# Designing a helical minibinder against a Rokubacteria virulence factor domain

The target was a virulence factor domain-containing protein from a Candidatus Rokubacteria bacterium, possibly just one domain of it. The site combined a strand surface, including I11, E21 and W60, with helical residues such as H38, E54 and L57.

Target sequence: MTDVRATYHVISWRTIPAVVEARDPRETVTRSLSERFHMLIDSAAMQLGLEGSEAYLAEWTRSEPAEREGSAADVADAVARELEERFPEFVARAFTRP

Starting binder, 81 residues: NNEEEFRKRFRRFRKMARILIKILLRRLAESGDNSEEEEEEMVDFFRAVLRVLARRYAGSEEDFDEEIEEAVELFKALLRQ

The two are predicted to dock like this:
């Protein structure tokens, strides 16, 4: 059924997304992005000198909620797919200091 | 050996979880928003980040499931003080 709406959040490290969480009235679904995003986070943390520190952990964030038509599963998959397609953008920004 | 390496990974994971708890409690205290809904959102966020960290250290969340839930229960307990 695709008549429902889901609310979703993106969990990120600095500017790099890692997980999509989506919720509808029946369930909450999470989708981890592919390994390249996690490797990018590791690389950025190391290059910026944050690895193994409180500062590294403090950079994890959760986006404001957004809504989309679809079940939690469909929305999580769609949002994850869109973020996967934007990987080059995230690479371009990953090593910029704030 | 492999057992010592796993022990190091678990110790590092627990340390990171405790630090993240401190960060999140500080943020909640500074926000002044202590609604039950806000606390539940924070717990969901905490769990999600721990799953990411567990995947990175074990290649599988399953190896850290108990550690994650223990950390979550600790966080919940500290929120209710």
């Amino acid at each position: 059924m695709t008549d429902v709406r889901a609310t979703y959040h993106v969990i990120s490290w600095r500017t790099i997304p890692a997980v999509v969480e989506a919720r509808d009235p029946r369930e909450t679904v999470t989708r981890s992005l592919s390994e390249r995003f996690h490797m990018l986070i590791d690389s950025a943390a190391m290059q910026l000198g944050l690895e193994g520190s409180e500062a590294y952990l403090a950079e994890w964030t959760r986006s404001e909620p957004a809504e989309r038509e679809g079940s939690a599963a469909d929305v999580a998959d769609a949002v994850a797919r869109e973020l996967e397609e934007r990987f080059p953008e995230f690479v371009a920004r990953a090593f910029t200091r704030p | 050996n492999n057992e010592e390496e796993f022990r190091k990974r678990f110790r590092r994971f627990r340390k990171m979880a405790r630090i993240l708890i401190k960060i999140l409690l500080r943020r909640l205290a500074e926000s002044g928003d202590n609604s039950e809904e806000e606390e539940e959102e924070m717990v969901d966020f905490f769990r999600a980040v721990l799953r990411v960290l567990a995947r990175r250290y074990a290649g599988s969340e399953e190896d850290f499931d108990e550690e994650i839930e223990e950390a979550v229960e600790l966080f919940k307990a500290l929120l209710r003080q």

All structures and outcomes here came from a prediction model and may not reflect real binding. Each variant was made from the best design so far, called the template, and replaced it only if predicted to bind better. Edits always refer to binder residues.

## Helices 1 and 2 around target E54 and L57

The first edit was I19L, at a helix 1 isoleucine that packed against target E54 and L57. In this binder, it did not alter predicted binding. Leucine kept L57 but lost E54, while binder M16 picked up target Y56. A similarly sized hydrophobic side chain apparently served just as well.

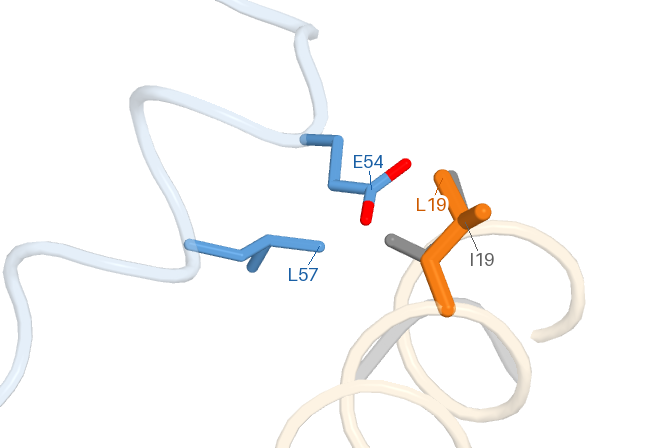
I19L beside target E54 and L57, with the old side chain gray, the new one orange and target residues blue. Dashes in these pictures mark polar contacts in a single prediction; some don't hold up in repeat predictions, and the text doesn't count them.

In L20V+L53I, the original L20 on helix 1 grazed target L57, and L53 on helix 2 rested on target Y56. With both edits, binding was expected to decrease relative to the template. Both new residues packed on L57, and position 53 left Y56. Beta-branched side chains suit helices less well than leucine, which may have mattered, but the pair could not be separated.

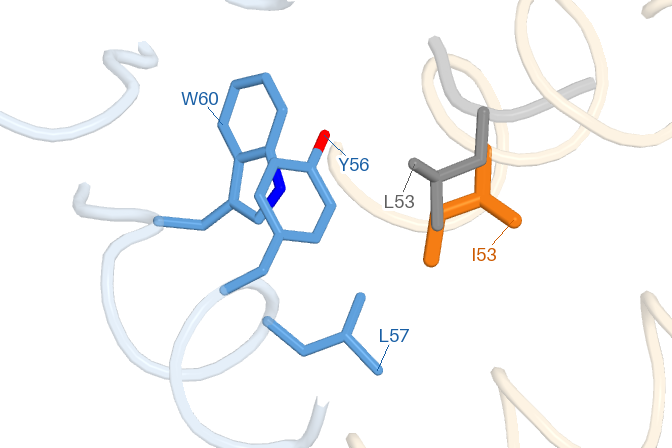
L53I with target Y56, L57 and W60.

R26K+R27Q changed two helix 1 arginines: R26 formed a salt bridge with target E54, and R27 hydrogen-bonded to the backbone of target A58. This form was modelled as performing on a par with the template. Neither replacement held a steady contact, suggesting that these polar links contributed little, perhaps because water competes for them.

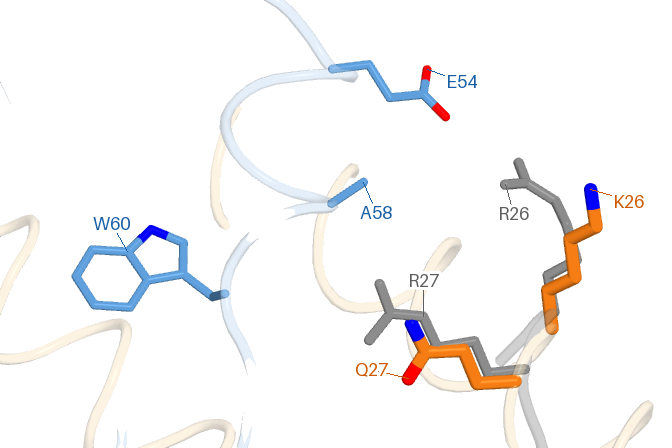
R26K and R27Q near target E54, A58 and W60.

## Helix 2 around target W60

V49I enlarged a valine lying against target W60. Its predicted effect left target engagement comparable to the template's. Isoleucine still touched W60, while binder L53 lost target Y56. The extra methyl group seemed to fit without reaching anything new.

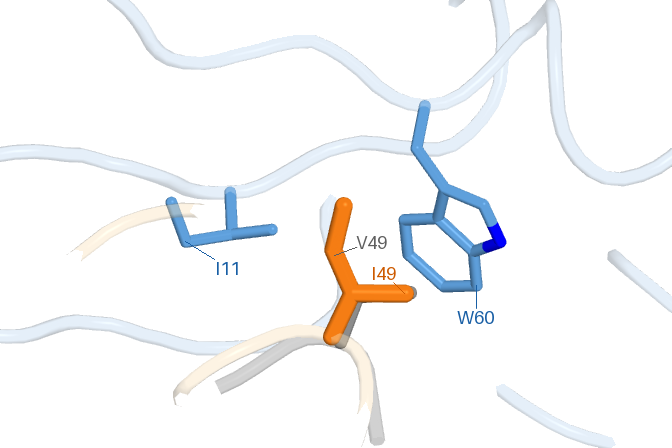
V49I with target I11 and W60.

F45Y added a hydroxyl to a ring that packed against target I11, W60, T61 and R62. The variant probably bound worse, according to the prediction. Tyrosine hydrogen-bonded to the W60 backbone but lost I11. Elsewhere, binder V52 gained target V19, and binder Y57 replaced L53 against target Y56. The new hydrogen bond may not have repaid the cost of taking a hydroxyl out of water and fitting it here.

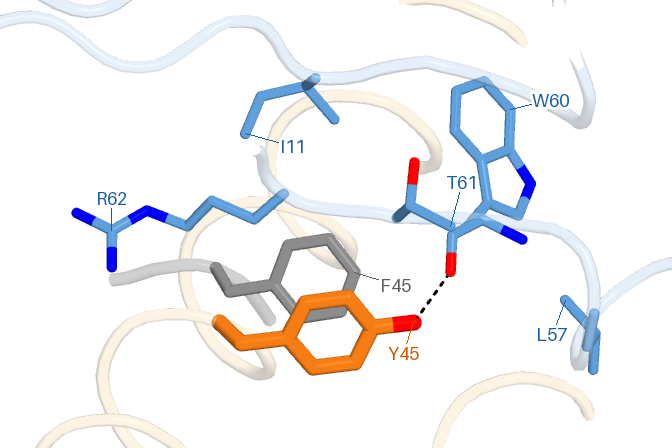
F45Y among target I11, L57, W60, T61 and R62.

R12I+L53P combined a helix 1 position lacking steady target contact with the leucine on target Y56. Together the edits sharply reduced predicted binding. Neither new residue engaged the target, and binder D44 sat close to the like-charged target E21. Proline was the likelier culprit, since it cannot donate the backbone hydrogen bond a helix needs, although it was not tested alone.

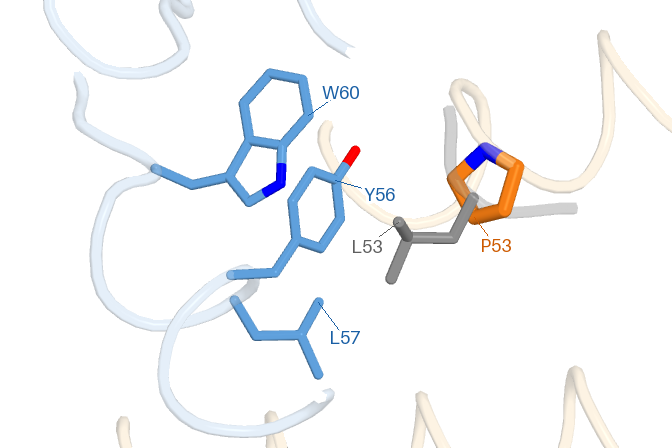
L53P near target Y56, L57 and W60.

F45I+A48K replaced both the central phenylalanine and an alanine that only brushed target I11 and E21. Binding was expected to fall far below the template's. I45 kept target I11, T61 and R62 but lost W60. K48 formed a salt bridge with target E21, and binder D44 gained one with target R62 while nearing E21. The new bridges apparently could not offset losing the ring, placing a charge beside hydrophobic I11, or both.

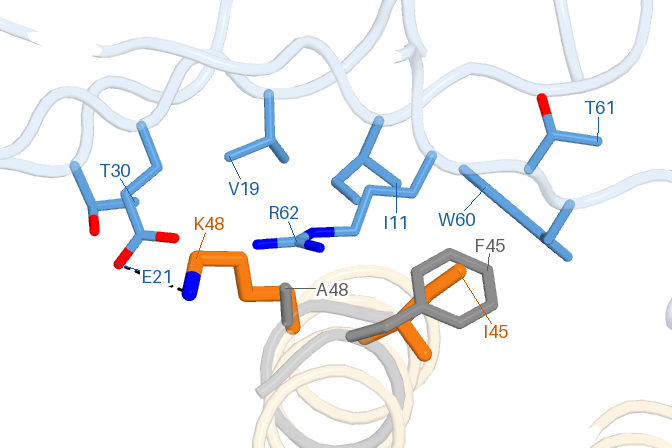
F45I and A48K with target I11, V19, E21, W60, T61 and R62.

L20I+F45H changed the leucine at the edge of target L57 and, again, the phenylalanine spanning four target residues. In the model, this form performed worse than the template. I20 packed on L57, but H45 kept only target T61 and R62, and binder L53 shifted from target Y56 to W60. The smaller, more polar ring plausibly covered the hydrophobic surface poorly, though L20I may have contributed.

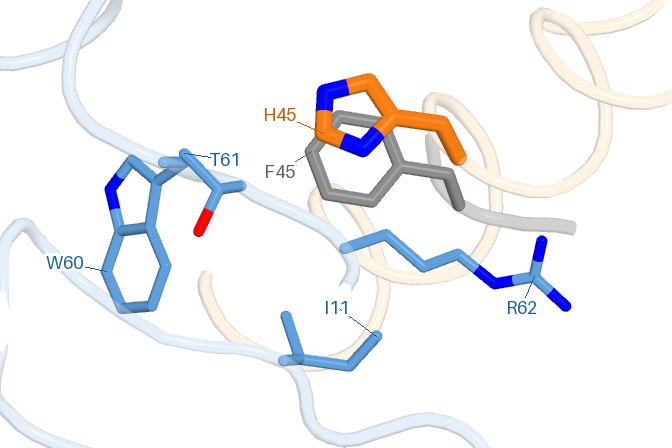
F45H with target I11, W60, T61 and R62.

## Helix 1 over target L57

M16Y replaced a methionine in marginal contact with target L57. Predicted engagement was comparable to the template's. Tyrosine packed more fully on L57, but extra bulk at this edge evidently brought little.

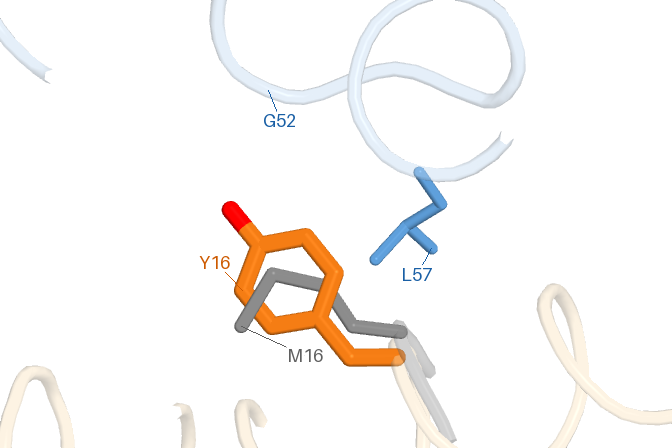
M16Y near target G52 and L57.

I19P returned to the isoleucine on target E54 and L57. The model indicated that this variant probably bound worse. Proline retained only L57. Leucine had also lost E54 without a penalty, so distortion of helix 1 was the more likely explanation.

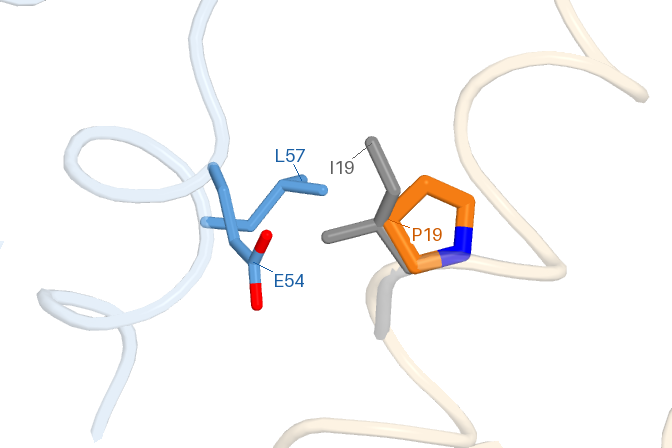
I19P beside target E54 and L57.

## Helix 2 over the target strands

A48I, made alone, enlarged the alanine that barely reached target I11 and E21. In this binder, the edit boosted predicted binding, and the variant became the template. Isoleucine packed against target I11, V19, E21 and T30, apparently filling space that alanine had left empty. Binder R27 also gained a hydrogen bond to the target W60 backbone, although binder D44 now lay near the negative charge of target E21.

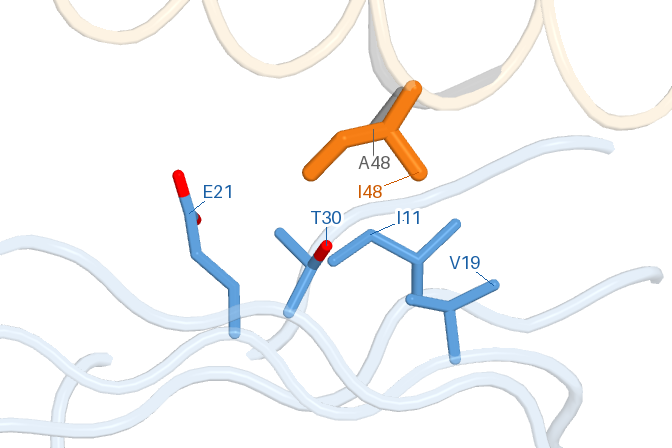
A48I with target I11, V19, E21 and T30.

E38A+D44R came next. Binder E38 had no steady target contact, while D44 formed a salt bridge with target R23 despite its proximity to E21. Binding was expected to increase over the A48I template, so both edits were carried forward. A38 still made no contact. R44 bridged to E21 and packed on R23, though it sat near the positive charges of target R23 and R62. Turning repulsion from E21 into attraction was a plausible reason, but helix-friendly alanine or the less negative overall charge could also have helped.

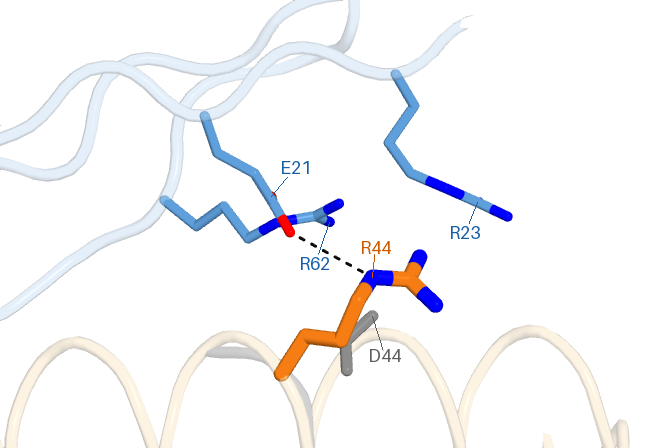
D44R with target E21, R23 and R62.

## Position 53 and helix 3

L53I was now tested alone, with the leucine packing on target Y56 and L57. This form performed on a par with the template in the prediction. Isoleucine only skimmed both residues, so tight packing here seemed dispensable. That cast some suspicion on L20V in the earlier pair, although the template had since changed.

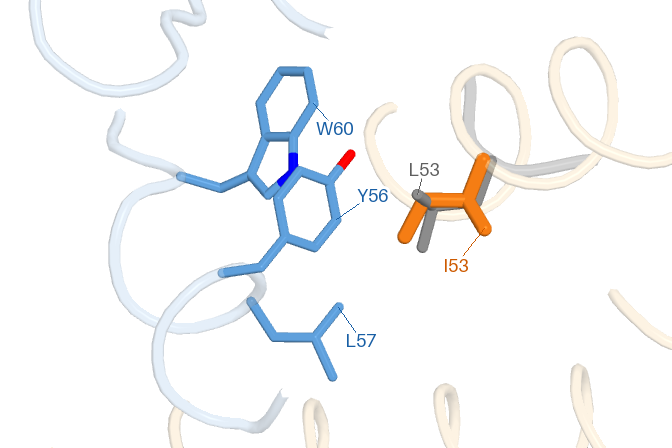
L53I near target Y56, L57 and W60.

E69D shortened a helix 3 glutamate with no steady target contact. Computed engagement stayed comparable to the template's. Aspartate kept the charge and likewise made no contact, so the interface probably saw little difference.

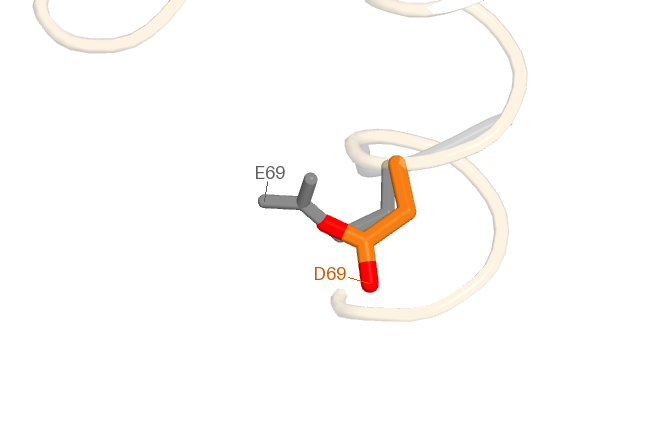
E69D, with no target residue close enough to draw.

## The hydrophobic face of helix 2

I48V+V52A trimmed two side chains: I48 covered target I11, V19, E21 and T30, and V52 touched target H38 and W60. The variant was predicted to bind less well. V48 kept only I11 and V19, and A52 only W60. Binder R56 also lost target H38 and its salt bridge to target E35, which binder R55 took over. Reduced hydrophobic coverage was the likely cause, though neither edit's share was isolated.

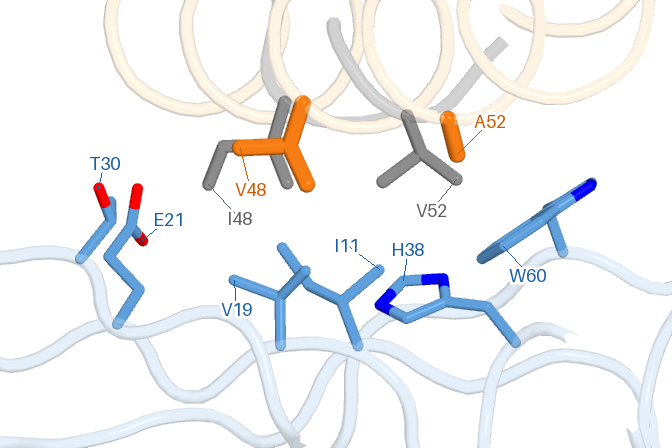
I48V and V52A with target I11, V19, E21, T30, H38 and W60.

F45Y+V49I revisited two residues that both packed on target W60, with F45 also touching target I11, T61 and R62. In this binder, the pair reduced predicted binding. I49 stayed on W60. Y45 kept I11 this time and hydrogen-bonded to the W60 and T61 backbones, but no longer packed on W60, while binder E41 lost its packing on R62. Since V49I alone had been neutral and F45Y alone unfavorable on the starting design, tyrosine was probably responsible.

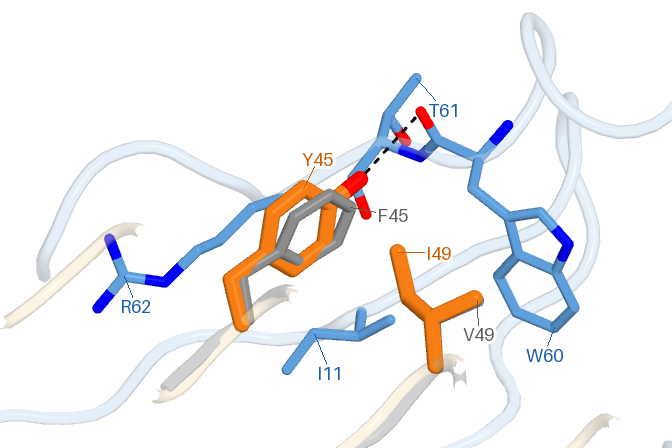
F45Y and V49I with target I11, W60, T61 and R62.

## The binder's ends and the far end of helix 2

N2S+Y57L changed residues near the start of helix 1 and the end of helix 2, neither in steady contact with the target. Binding was expected to stay level with the template. The replacements made no steady contacts either, consistent with both positions lying outside the working interface.

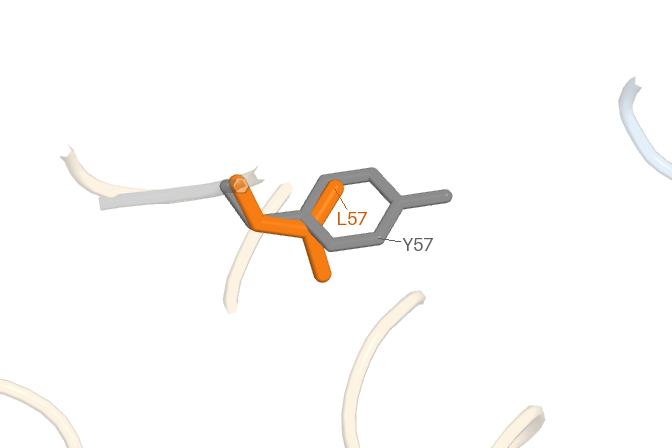
Y57L, with no target residue near enough to show.

L53I+A77E changed the leucine on target Y56 and L57 together with a noncontacting alanine in helix 3. The modelled performance matched the template's. I53 lightly touched target Y56, L57 and W60, and E77 touched nothing on the target. Binder M16 gained Y56 and binder R55 bridged to target E35, perhaps compensating for the looser packing.

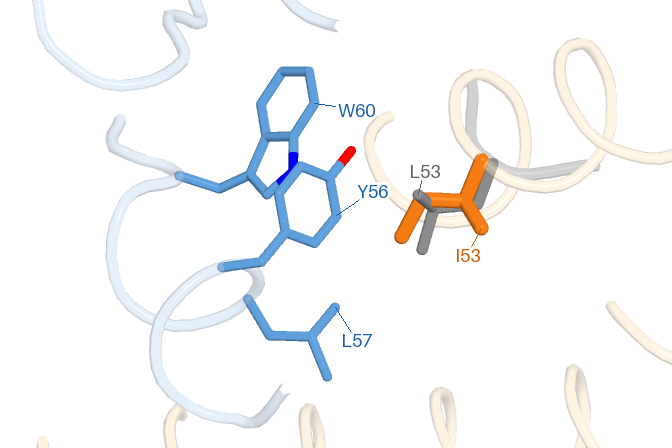
L53I alongside target Y56, L57 and W60.

## What this target wants from a binder

The best design carried E38A+D44R+A48I. It was predicted to bind better than the starting design, with a confidently modelled interface.

Final sequence: NNEEEFRKRFRRFRKMARILIKILLRRLAESGDNSEEAEEEMVRFFRIVLRVLARRYAGSEEDFDEEIEEAVELFKALLRQ

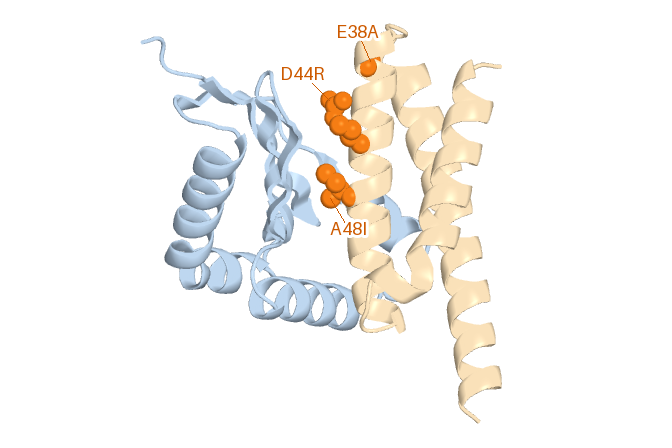
The final complex, with the target pale blue, the binder pale orange and side chains that differ from the start shown as orange spheres.

The predictions favored a well-filled hydrophobic face on helix 2. Position 45 preferred phenylalanine, lying across target I11, W60, T61 and R62. Position 48 preferred isoleucine to alanine, reaching target I11, V19, E21 and T30. Around target W60 and H38, valine or isoleucine served at 49, and valine was the safer choice at 52. Helix 1 covered target L57 with hydrophobic residues at 16, 19 and 23, and similar side chains were tolerated at 19 and, on helix 2, at 53.

Around that core, the favored design had R44 facing target E21, an edit tested only together with E38A. Binder E41 paired with target R62, R55 with target S32, and R56 with target E35 and D42, though these binder positions were never varied. The polar contacts of binder R26 and R27 appeared expendable.

The predictions argued against proline in the contacting helices, replacing F45, and shrinking positions 48 and 52 together. Added hydrogen bonds or salt bridges did not rescue variants that disturbed the hydrophobic core, and edits confined to noncontacting positions made little predicted difference.